# Mutating a nanobody against a bacterial antidote protein

The starting design is a nanobody modelled against a bacterial addiction module antidote protein. Every structure and outcome here is computed, and none comes from an experiment.

Target sequence: MTEKIKISALPEFDASELLGSEEDIAAYLTTVLEENDPALLAAALGDIARARGMSQVAKDAGIAREALYKALRPGSEPRFETISRVCAALGVRLVAQPLHPAD

Starting nanobody: EVQVVESGGGLVQPGGSLRLSCAASGFTFFERGYAMAWYRQAPGNQHERVAIIRLSGSADYRDSVKGRFTISRDNAKNTGYLQMNSLKSEDTAVYYCATIVGFGDDVPDSDAYWGQGTQVTVSS

Numbering runs sequentially along each chain, without an antibody scheme. Residues belong to the nanobody unless marked as the target's.

The nanobody uses all three of its variable loops, the CDRs. The end of CDR3 pairs backbone to backbone with the target's N-terminal stretch: S110, A112 and framework W114 meet target I7, I5 and E3. Framework Y39 and R49 hold the target loop around P11 and E12. CDR2 faces target E17 and D24, while CDR1 rests on the helices carrying target Y28, E35 and L40.

This design is the first baseline, the running best to which each round's mutations are applied.

## Round 1: F30S, P108D and S110A

What happens with serine in CDR1 and aspartate and alanine in CDR3?

Result: Predicted binding is about unchanged. S30 loses the ring's packing against target L40 and A43, and D108 finds no lasting partner. A110 keeps the hydrogen bond to target I7, which runs between backbones and needs no serine hydroxyl.

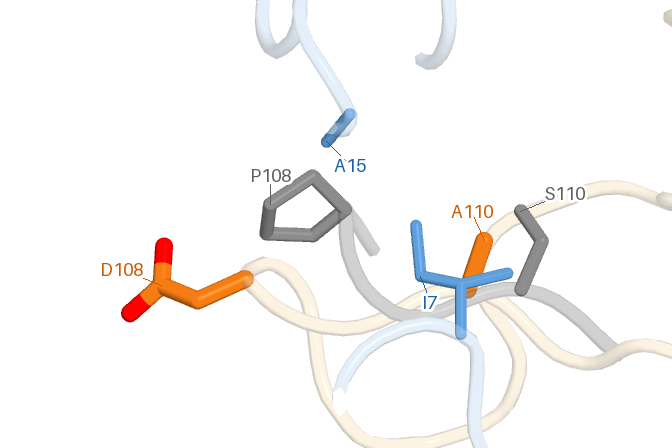
S110A and P108D near target I7 and A15, with old side chains gray, new ones orange and target residues blue. These views use one predicted model apiece and draw its polar contacts as dashes; the description keeps to bonds found in a majority of the models.

## Round 2: Y34F

Does the hydroxyl of this CDR1 tyrosine matter?

Result: Y34F ranks about level with the baseline. The hydrogen bond to target Y28 disappears, but the ring packs against target L18 and Y28, suggesting that hydrophobic contact is enough here.

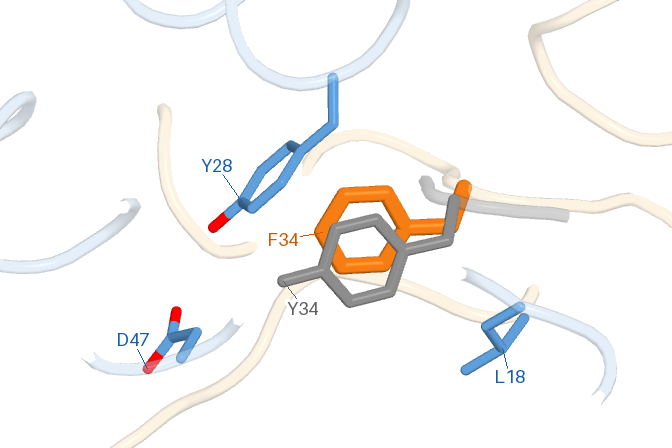
Y34F beside target L18, Y28 and D47.

## Round 3: F30S

What does F30S do by itself?

Result: The predicted effect is neutral. Serine again gives up target L40 and A43, so this CDR1 ring appears dispensable.

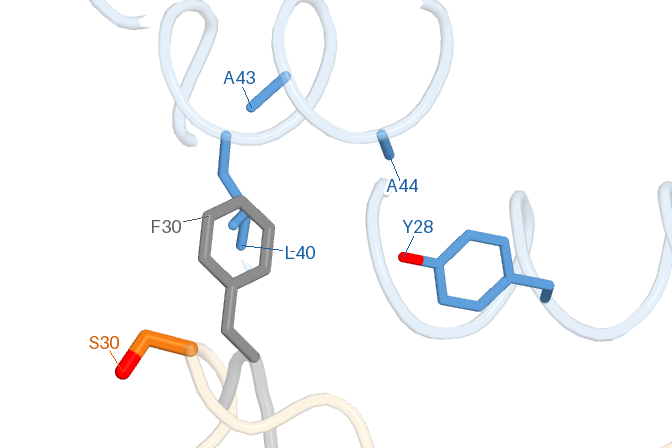
F30S with target Y28, L40, A43 and A44.

## Round 4: R32H, R54V and D109L

What if one charged residue in each CDR is replaced?

Result: The ranking hardly moves. Salt bridges from R32 to target E35 and R54 to target E17 vanish, as do D109's hydrogen bonds to target I7 and S8. V54 picks up target L18, but the contacts don't explain why so much loss is tolerated.

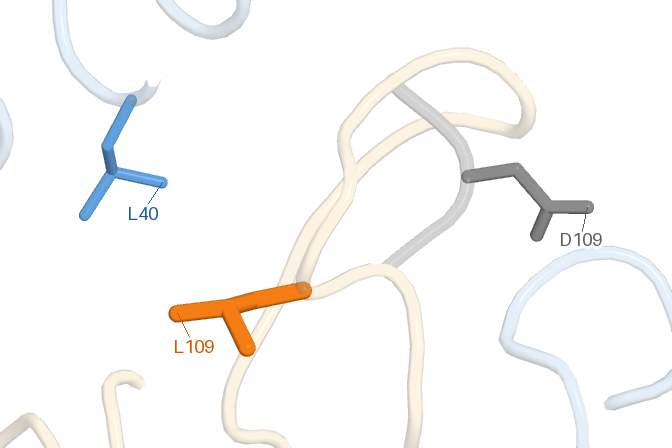
D109L and target L40, with the old binder laid onto the new pose.

## Round 5: Y34W, S56R and P108Y

How does a larger side chain in each CDR fare?

Result: Predicted binding stays much the same. W34 reaches across target L18, L19, Y28, D47 and I48, and Y108 meets target Y69. R56 trades serine's hydrogen bond to target D24 for contact with target A27. Gains and losses may cancel.

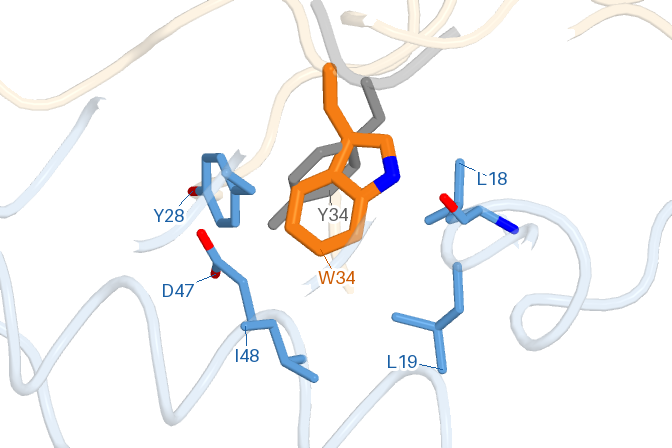
Y34W among target L18, L19, Y28, D47 and I48.

## Round 6: S110V, A112V and Y113I

What do branched hydrophobic residues do at the end of CDR3?

Result: Together they are predicted to impair binding severely, and no reliable pose emerges. In the baseline, S110 and A112 pair with the target's backbone while Y113 lies against target T2 and K4. Branching may crowd this pairing, though no single mutation can be blamed.

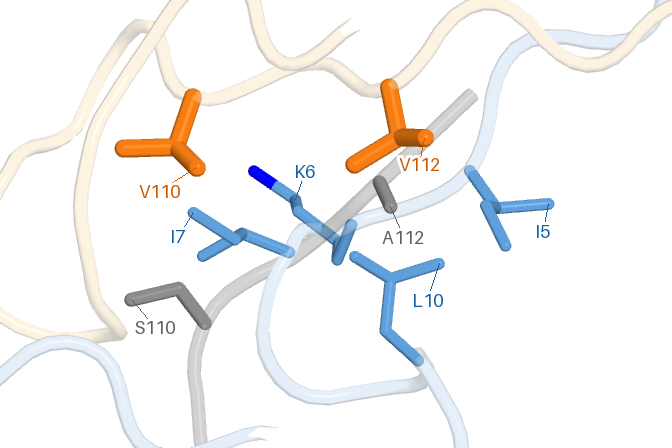
A112V and S110V beside target I5, K6, I7 and L10.

## Round 7: R32I

What if this CDR1 arginine becomes hydrophobic?

Result: R32I ranks about the same. The salt bridge to target E35 gives way to packing against target Y28, T31 and V32, apparently an even exchange on this helix.

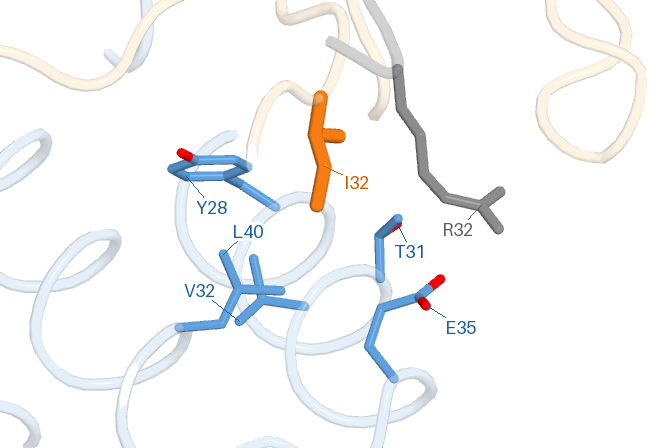
R32I with target Y28, T31, V32, E35 and L40.

## Round 8: F30I, R54N and P108I

How do isoleucines in CDR1 and CDR3 combine with asparagine in CDR2?

Result: The predicted effect is negative. N54, shorter and neutral, only grazes target E17, and I108 only brushes target I7. I30 keeps target A43, but CDR1 loses contacts with target E35 and L40. Other replacements at all three positions are tolerated in earlier rounds, so the cause is unclear.

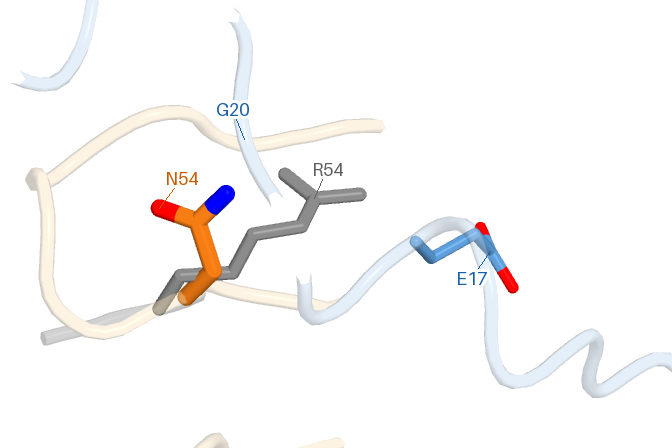
R54N near target E17 and G20, with the old binder laid onto the new pose.

## Round 9: R32I, S58R and D105G

What happens when R32I comes with an arginine in CDR2 and a glycine in CDR3?

Result: The trio is predicted to boost binding and becomes the baseline. I32 again covers target Y28, T31 and V32. Where S58 scarcely reaches target D24, R58 forms a salt bridge with it and a hydrogen bond to target S21. G105 replaces an unpartnered acid and sits near target D47. Since R32I alone is neutral, the gain plausibly involves the other two, both of which suit an acidic surface.

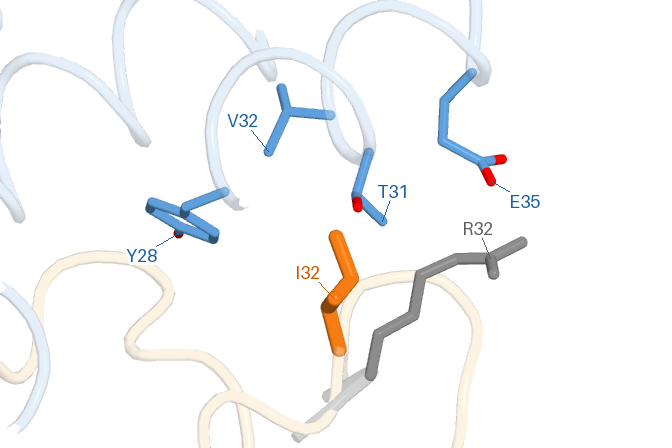
R32I against target Y28, T31, V32 and E35.

## Round 10: S56H, F103M and Y113K

What about histidine in CDR2, with two CDR3 rings replaced?

Result: The variant ranks far worse and cannot be placed with confidence. It removes S56, which hydrogen-bonds to target D24, and F103, which by now only skims the target. Lysine at 113 might be repelled by target K4, but its effect is not isolated.

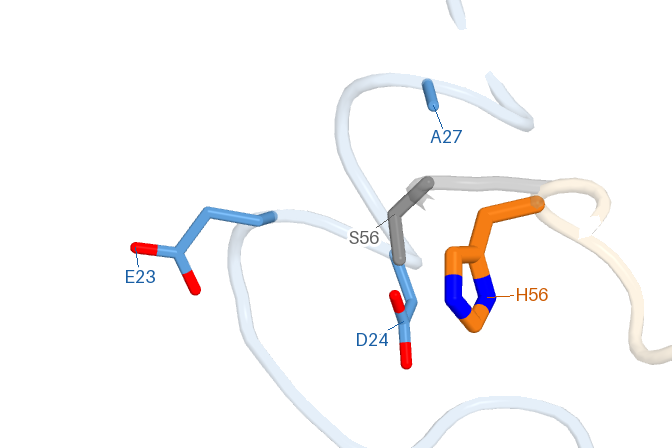
S56H near target E23, D24 and A27.

## Round 11: A112K

How does lysine compare with alanine at this CDR3 position?

Result: A112K is predicted to diminish binding sharply, leaving no trustworthy pose. A112 pairs with the backbone of target I5 and tucks against target L10. A long, charged side chain probably cannot fit this hydrophobic spot.

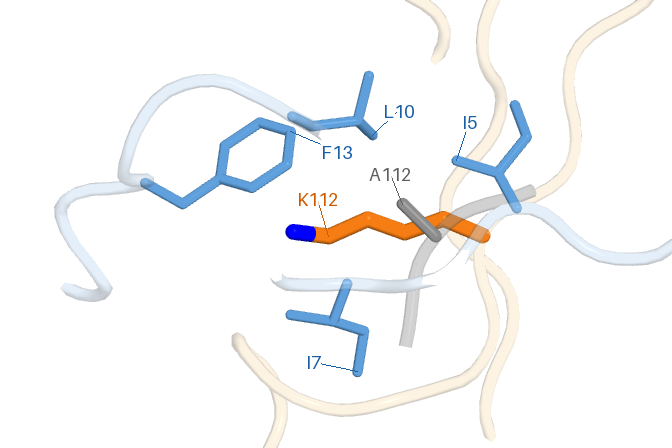
A112K among target I5, I7, L10 and F13.

## Round 12: Y34R, G105D and Y113D

What do three new charges across CDR1 and CDR3 do?

Result: The predicted effect is strongly negative, with no dependable pose to inspect. Judging from the baseline, R34 would put charge against target L18 and Y28, D105 would return an acid near target D47, and D113 would remove a ring from target T2 and K4. Any could contribute.

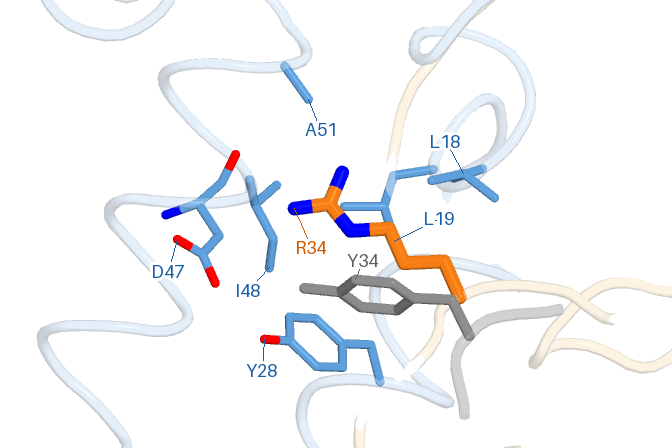
Y34R laid onto the earlier design's pose, near target L18, L19, Y28 and D47.

## Round 13: D106N

What if this CDR3 acid becomes an amide?

Result: D106N is predicted to improve binding and joins the baseline. D106 makes only glancing contact with target D47, whereas N106 hydrogen-bonds to it through its own backbone. Removing the like charge probably lets the loop settle closer, and V107 now meets target L18.

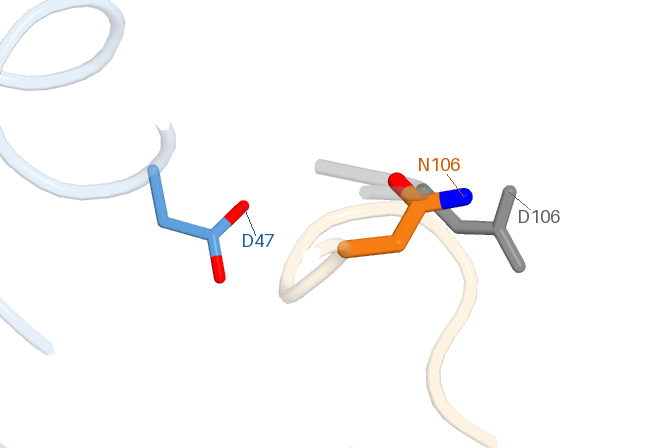
D106N beside target D47.

## Round 14: G33I, Y34F and S110M

How does more hydrophobic character in CDR1 and CDR3 play out?

Result: The variant ranks better, and all three mutations carry forward. M110 keeps the backbone bond to target I7 and extends to target L18. F34 retains the packing against target L18 and Y28, while I33 has no stable target contact. Methionine's reach is a plausible explanation, though I33 could act by shaping CDR1.

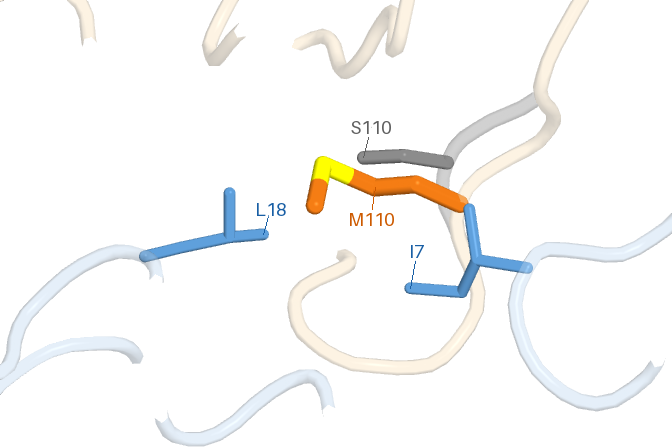
S110M with target I7 and L18.

## Round 15: A35G, R58H and Y113D

What follows from a smaller side chain in each CDR?

Result: The combination is predicted to impair binding. G35 loses a faint contact with target L18, and H58 loses the bonds to target S21 and D24. D113 gains a salt bridge to target K4, which evidently does not offset the combined changes.

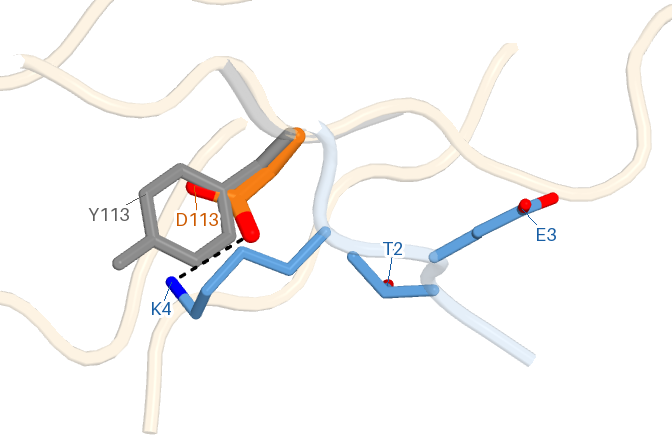
Y113D beside target T2, E3 and K4.

## Round 16: I52L, R58H and G105R

What if R58H comes instead with leucine in CDR2 and arginine in CDR3?

Result: Predicted binding is essentially unchanged, so the baseline stays. L52 packs against target F13 as isoleucine does. H58 again loses its partners, and R105 gives up a backbone bond to target D47 and lies near positively charged target K6. The contacts don't explain the level outcome, which cautions against treating R58 as essential.

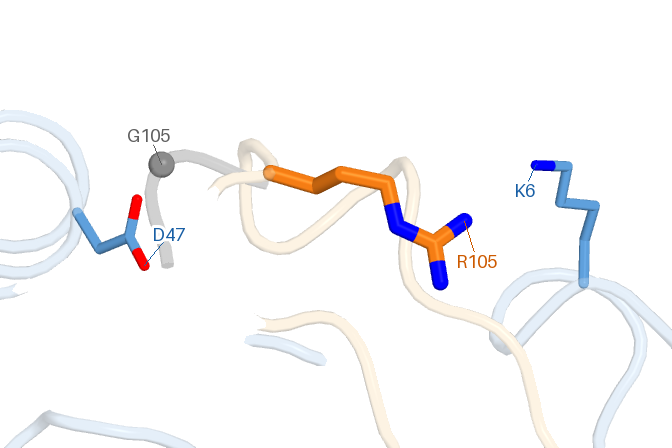
G105R with target K6 and D47, the old binder laid onto the new pose.

## The best design

The round 14 design is the best overall, carrying R32I, G33I, Y34F, S58R, D105G, D106N and S110M. It ranks far better than the start, and its interface is predicted with confidence.

Its sequence: EVQVVESGGGLVQPGGSLRLSCAASGFTFFEIIFAMAWYRQAPGNQHERVAIIRLSGRADYRDSVKGRFTISRDNAKNTGYLQMNSLKSEDTAVYYCATIVGFGGNVPDMDAYWGQGTQVTVSS

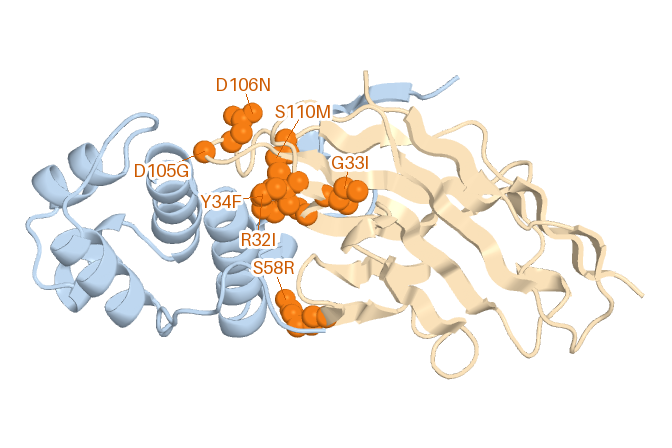
The whole final complex, with the target pale blue, the binder pale orange and side chains that differ from the start as orange spheres.

## What this target wants from a binder

The predictions favor keeping the backbone pairing of positions 110, 112 and 114 with target I7, I5 and E3. Position 110 accepts serine, alanine or methionine, but 112 seems to need a small side chain. Y113 is safest kept, since every variant replacing it ranks lower, although it is never changed alone.

Hydrophobic side chains suit the middle of the interface: I32 and F34 against target Y28, F34 and M110 against target L18, and Y39, I52 and I100 along target L10 to F13. Position 34 tolerates all three aromatic residues tried.

Around this core the target is acidic. The best design meets target E12, E17 and D24 with arginines at 49, 54, 58 and 62, and target D47 with neutral residues at 105 and 106. The predictions argue most directly against lysine at 112 and aspartate at 106, and more tentatively against charge at 34, an acid at 105 and branched side chains along the paired stretch of CDR3.